# Edits to a minibinder against a Persicobacter hemerythrin domain

The target was a hemerythrin domain-containing protein from Persicobacter.

Target sequence: MPQKPSNPPLKRHPNLVPLSHDHHDSLVFALRIKKYITKVDHKIMQQYILHHWESVMKNHFKEEEGCFLSVVDPQHELIVHFTEDHKAIREYIRQLGTDSPDFEKIARAFSEKLNQHIRFEERQLFPFLQEHLSDQQLEAIGHALSHKTNGCDNFPNPFWKK

Starting binder sequence: DDDDDEEKRILMMLYKILKMLLKLAKKTDDKNEKRILRRMVKDVVRMILRMQRNGSFDFDELFDLLEGVVEVEEQ

Backbone model:
Amino acid sequence: MPQKPSNPPLKRHPNLVPLSHDHHDSLVFALRIKKYITKVDHKIMQQYILHHWESVMKNHFKEEEGCFLSVVDPQHELIVHFTEDHKAIREYIRQLGTDSPDFEKIARAFSEKLNQHIRFEERQLFPFLQEHLSDQQLEAIGHALSHKTNGCDNFPNPFWKK
Amino acid sequence: DDDDDEEKRILMMLYKILKMLLKLAKKTDDKNEKRILRRMVKDVVRMILRMQRNGSFDFDELFDLLEGVVEVEEQ
């Protein structure tokens, strides 16, 4: 939490806002998978999922891992949960990149896991970081993210539009 | 100021959603859909005003709004 008595801090610490911005895009992405998995060709859905992973999530995960593991004990319960979620999501991405007869089942599970993970970070992990990290540690995160470009969902086949 | 930049980004997103919802509310003939869209419009306006007044927003409200957006965006 910033220590500015004259102006109350924003609810999300400014140095974490770039990560929350990616979460907004990825939540929409997860919801679209759930809605359209039975309405769109699985090959198109596969292309969408892999595109969003490469454009947004891959670097987002690397940035979070680089920032959080340097400032919090890796054995802390919230960090273990965070790390296990990232591992599970990467495994889903690997499976969804194959031509599996279980594609729809895996895509639904991936969508649900991603939704739960985003909500875990926003409701549990980020508030913990804001409360327990020093100003110097939060500043280090902001510095590490200073070159971050926000992911962009420019998938060339927007099947959710008419 | 970096805080101002992020506020502008969120405000632009909310204005874009508002424009979409108003357009959809005009197009639909279904009374239940129109009621839902109008409630979402009120929620977006409240969020815009809070952001302009205090520079803040509620993450749970945003997530609920985005769920609604995905439900209606195909129109």

All structures and outcomes were computational predictions, not laboratory measurements.

## L66I

Binder Leu66, in helix 3, rested against target Leu27 and Val28. Changing it to isoleucine lowered predicted affinity, and the starting design remained the baseline. The mutant could not be placed reliably on the target, so no contacts could explain the result.

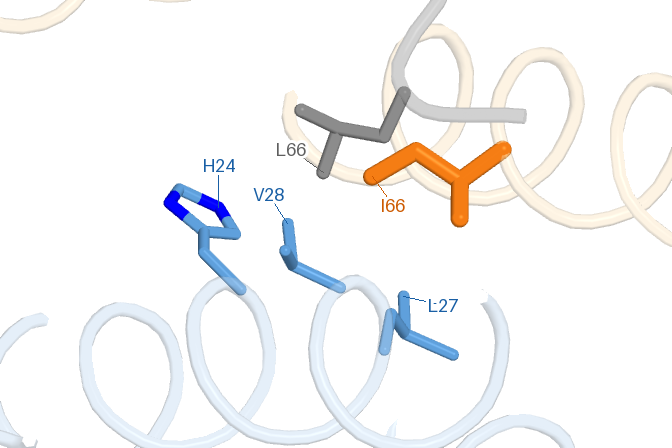
L66I with target His24, Leu27 and Val28, showing the old side chain in gray, the new one in orange and target residues in blue. Here and below, any dashes link polar atoms that lie close in one sampled model; the text counts only contacts that most of the models share.

## D2F, E6A and Q75D

Of the three binder residues replaced, Glu6 in helix 1 touched target Val17, while Asp2 in the same helix and the terminal Gln75 had no consistent partner. The calculation strongly favored this mutant, which became the baseline.

In a shifted pose, Phe2 lay against target Asn15, Gly142 and His143, Ala6 met target Pro14 and Val17, and Asp75 grazed target Lys162. Binder Arg9 gained contacts with target Val17 and Pro18 and a hydrogen bond to the backbone of target Lys148, although helix 3 lost some packing. Better anchoring of helix 1 probably helped, but the edits' separate contributions were unresolved.

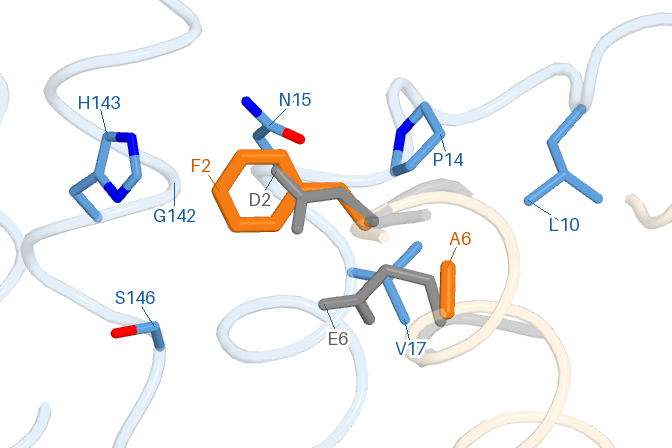
D2F and E6A near target Pro14, Asn15, Val17, Gly142 and His143, with the old binder superposed on the new pose.

## V70Y

Binder Val70, in helix 3, sat among target Val28, Leu31, Arg32 and Lys35, its backbone hydrogen-bonded to that lysine. Tyrosine here gave a far poorer predicted binder.

Tyr70 instead contacted target Ala30, Leu31, Lys34 and Asn115, with hydrogen bonds to Lys34, Ser111 and the Glu112 backbone. The binder moved, and its Phe2 left target Gly142 and His143. The ring was probably too large for the valine's site.

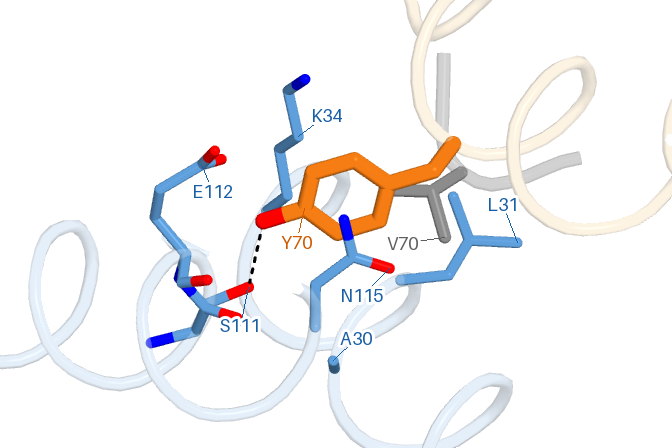
V70Y near target Ala30, Leu31, Lys34 and Asn115, with the old binder superposed on the new pose.

## E74D

This edit shortened Glu74, in the binder's C-terminal tail, which formed salt bridges with target Lys35 and Lys39. Predicted affinity rose, and the edit joined the baseline. Asp74 kept only the bridge to Lys35 but added a hydrogen bond to target Tyr36. The shorter side chain may have held its carboxylate where it could serve both partners.

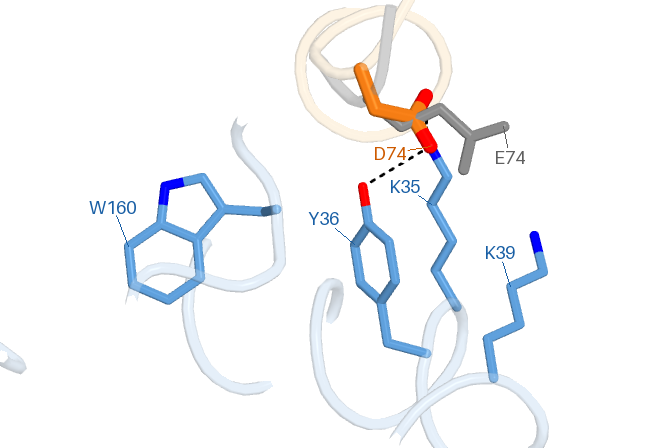
E74D with target Lys35, Tyr36, Lys39 and Trp160.

## D3M, M47L and V70Y

Binder Asp3 in helix 1 grazed target Pro14, Met47 in helix 2 had no regular partner, and Val70 lay against target Val28, Leu31 and Arg32. The triple mutant was expected to be a much weaker binder.

Neither Met3 nor Leu47 engaged the target consistently, and Tyr70 packed only against target Leu31. The pose changed, stripping binder Phe2 of its contacts. The earlier V70Y result made tyrosine a plausible cause, though the other edits could have contributed.

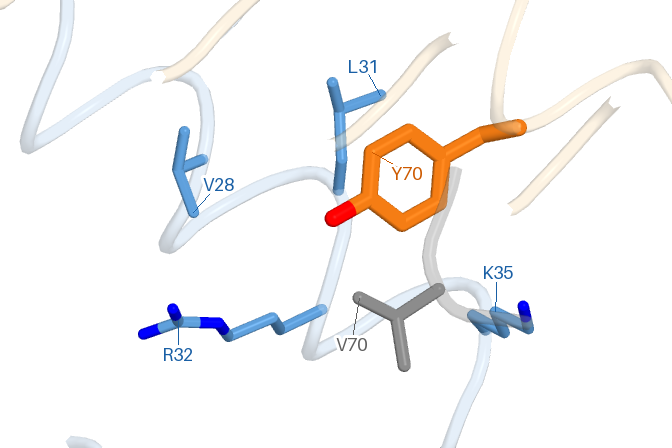
V70Y near target Val28, Leu31, Arg32 and Lys35, with the old binder superposed on the new pose.

## V72F

Binder Val72, near the end of helix 3, only brushed target Lys35. Phenylalanine was disfavored by the calculation. Its contact with Lys35 remained marginal, and binder Asp74 lost its hydrogen bond to target Tyr36. The added bulk may have disturbed the tail without finding a surface to cover.

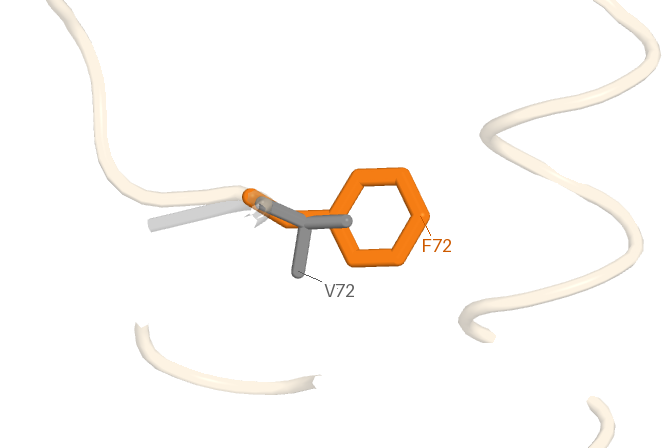
V72F, with no target residue near enough to be drawn.

## V70Y with Asp74 present

V70Y was next made alone on the baseline containing Asp74, where Val70 still met target Val28, Leu31 and Arg32. Predicted affinity fell sharply. Tyr70 made the same contacts as in the earlier single mutant, and the binder shifted, breaking the salt bridge from its Asp60 to target Arg119. Every mutant with Tyr70 changed pose, consistent with limited room at this site.

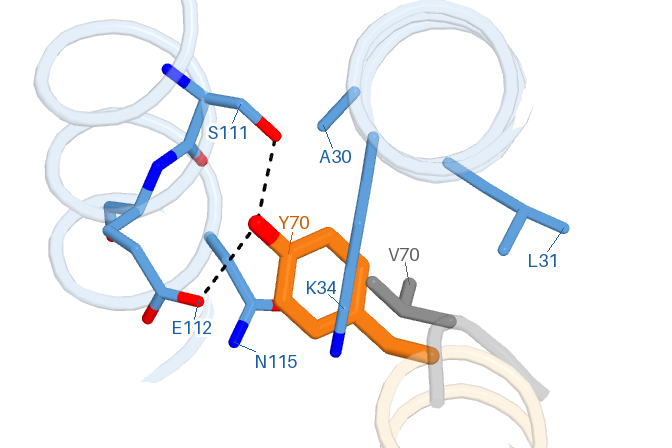
V70Y near target Leu31, Lys34, Ser111, Glu112 and Asn115, with the old binder superposed on the new pose.

## I10Y

Binder Ile10, in helix 1, made a hydrophobic contact with target Val17. The tyrosine mutant was a poorer predicted binder. Tyr10 lay against target His24 in an altered pose, which separated binder Phe2 from target Gly142 and His143, and binder Arg9 from target Pro18. Accommodating the ring probably unseated helix 1.

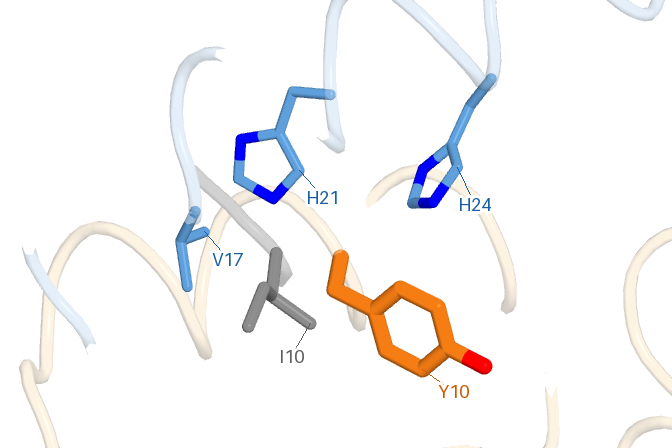
I10Y with target Val17, His21 and His24.

## I10V

The same Ile10, beside target Val17, was trimmed to valine. Predicted affinity fell. Val10 scarcely reached Val17, and binder Phe2 lost contact with target His143. Together with I10Y, this suggested that the site suited an aliphatic side chain longer than valine but less bulky than tyrosine.

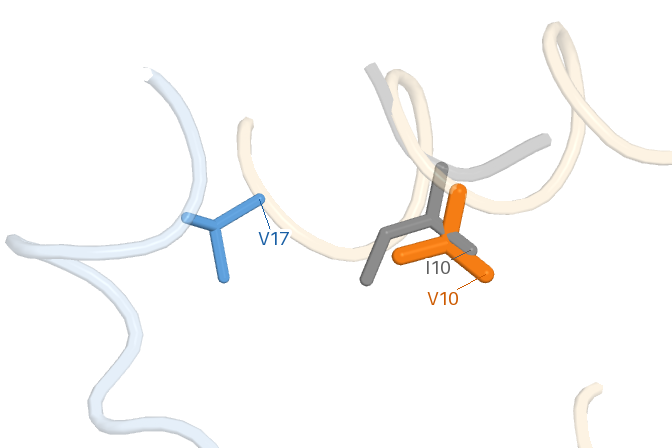
I10V with target Val17.

## E67L

Binder Glu67, in helix 3, leaned on target Leu31 and formed a salt bridge with target Arg119. The calculation heavily disfavored leucine. Leu67 still touched Leu31 but could not pair with the arginine, and the pose shifted at the expense of helix 1 contacts. The charge probably helped to orient the binder.

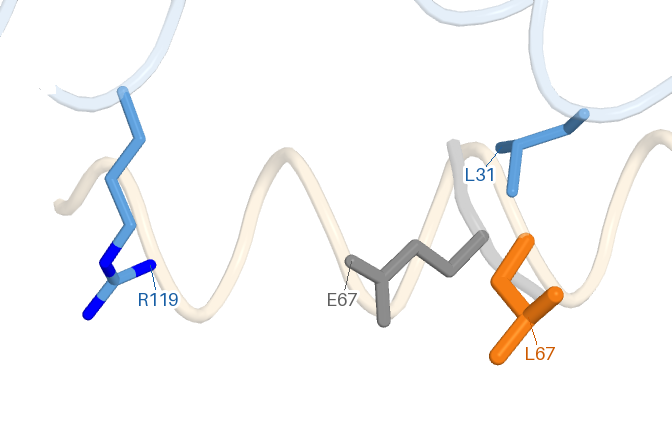
E67L with target Leu31 and Arg119.

## F59Y

This edit added a hydroxyl to binder Phe59, a helix 3 residue nestled against target Arg12, Val17 and Ser20. The mutant was expected to bind more weakly. Tyr59 retained Arg12 and Ser20 but lost Val17, perhaps because making room for the polar hydroxyl drew the ring off that nonpolar side chain.

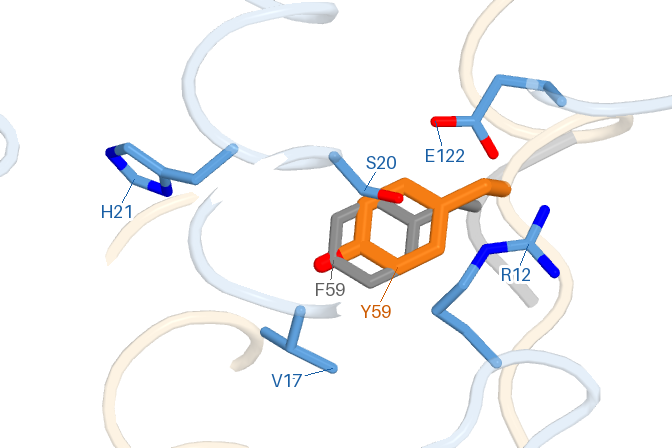
F59Y with target Arg12, Val17, Ser20, His21 and Glu122.

## E73P

Binder Glu73, at the end of helix 3, formed a salt bridge with target Arg32 and rested on target Trp160. With proline, predicted affinity dropped steeply. No reliable binding arrangement emerged, leaving the cause uncertain. Proline lacks both the charge and the backbone NH of glutamate, so it may have cost the salt bridge and distorted the helix end.

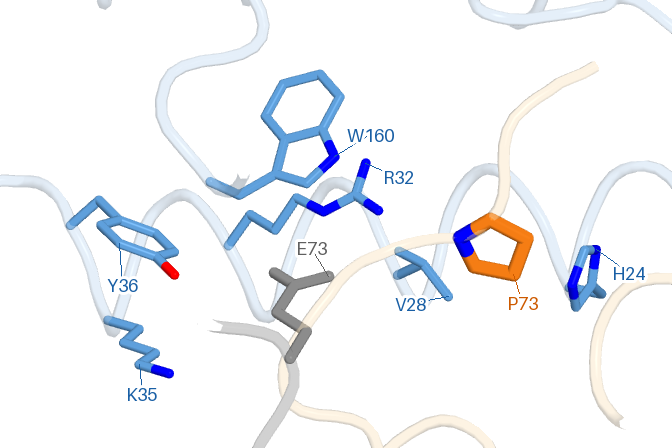
E73P superposed on the earlier pose, near target Arg32, Lys35, Tyr36 and Trp160.

## F2M

Binder Phe2 covered target Asn15, Gly142 and His143. Replacing it with methionine produced a much poorer predicted binder. Met2 only skimmed target Pro14 and Asn15, and binder Arg9 lost its hydrogen bond to target Lys148. This single edit showed that position 2 mattered in its own right, probably because a flat, rigid ring fitted the patch better than a flexible chain.

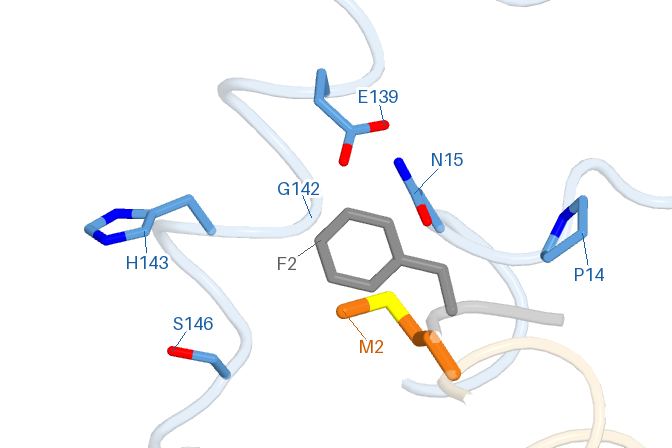
F2M with target Pro14, Asn15, Gly142 and His143.

## I17Q

Binder Ile17, in helix 1, made only glancing contact with target His24. Glutamine lowered predicted affinity. Gln17 found no lasting partner, the pose changed, and binder Phe2 left its patch. The slight original contact did not readily explain these effects.

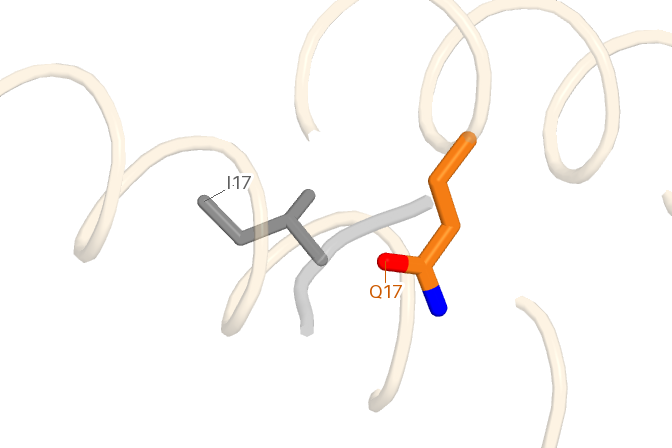
I17Q, with the old binder superposed on the new pose and no target residue near enough to be drawn.

## M13I

Binder Met13, in helix 1, lay against target His21 and His24. The isoleucine mutant was expected to be a stronger binder and became the baseline.

Ile13 kept both histidine contacts, while binder Lys16 gained a hydrogen bond to target His24 and a salt bridge with target Asp25. Binder Phe63 lost contact with target Ile118. The more compact isoleucine may have let Lys16, one helical turn away, reach its partners.

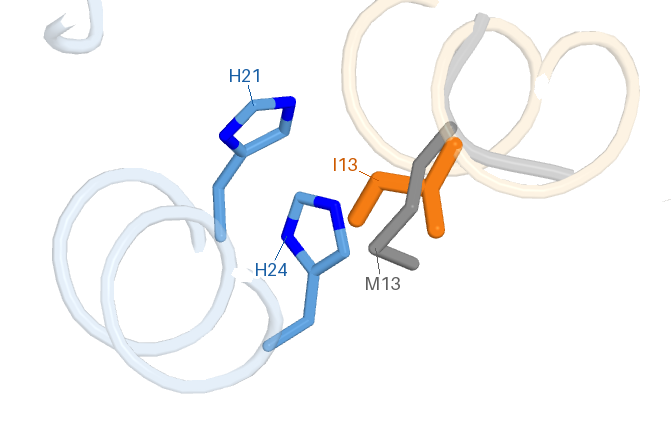
M13I with target His21 and His24.

## A6M, R38K and M47L

Binder Ala6 fitted against target Pro14 and Val17, whereas Arg38 and Met47, in binder helix 2, made no persistent target contact. The combined edits were strongly disfavored by the calculation.

Met6 merely brushed target Ser20, Lys38 and Leu47 stayed unengaged, and binder Phe2 and Arg9 lost contacts as the pose moved. Crowding at position 6 was a plausible cause, but no mutant isolated it.

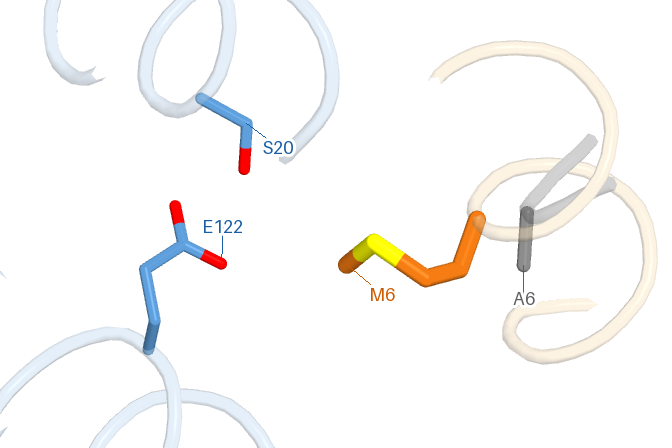
A6M near target Ser20 and Glu122, with the old binder superposed on the new pose.

## S56A

Binder Ser56, in the loop before helix 3, lightly touched target Pro8, Pro9 and Leu10. Removing its hydroxyl caused a large fall in predicted affinity. Ala56 grazed target Lys11 in a shifted pose, and binder Phe2 and Ala6 lost contacts. The serine's faint contacts did not account for so large an effect, though it may have helped to shape the loop.

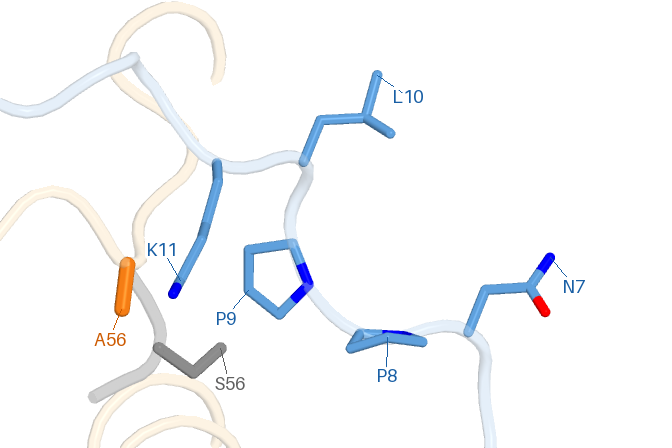
S56A with target Asn7, Pro8, Pro9, Leu10 and Lys11.

## Combined design: D2F, E6A, M13I, E74D and Q75D

The best design carried these five edits. Its interface was modelled with confidence, and it was expected to be a far stronger binder than the starting design.

Final binder sequence: DFDDDAEKRILMILYKILKMLLKLAKKTDDKNEKRILRRMVKDVVRMILRMQRNGSFDFDELFDLLEGVVEVEDD

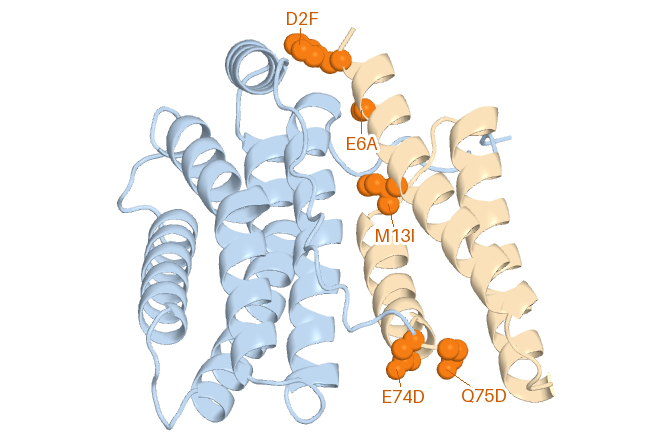
The final complex, with the target in pale blue, the binder in pale orange and side chains that differ from the start as orange spheres.

On binder helix 1, the predictions favored an aromatic ring at position 2 against target Asn15, Gly142 and His143, and isoleucines at 10 and 13 against target Val17 and the His21/His24 pair, respectively. A small residue appeared to suit position 6, although it was never varied alone. Binder Arg9 and Lys16 supplied polar contacts alongside this packing.

On binder helix 3, the favored design used nonpolar Phe59, Phe63, Leu66 and Val70 to cover the target surface that includes Val17, Leu27, Val28 and Leu31. Acidic residues met the surrounding positive charges: binder Asp60, Asp64 and Glu67 paired with target Arg119, binder Glu73 with target Arg32, and the tail's Asp74 with target Lys35.

The predictions disfavored larger aromatic side chains at binder positions 10, 59, 70 and 72, valine at 10, isoleucine at 66, leucine at 67, proline at 73 and loss of the ring at 2. They also favored keeping binder Ile17 and Ser56 despite their slight contacts. Many disfavored edits, even distant ones, loosened binder Phe2, suggesting that a new contact was worth little if it unseated helix 1.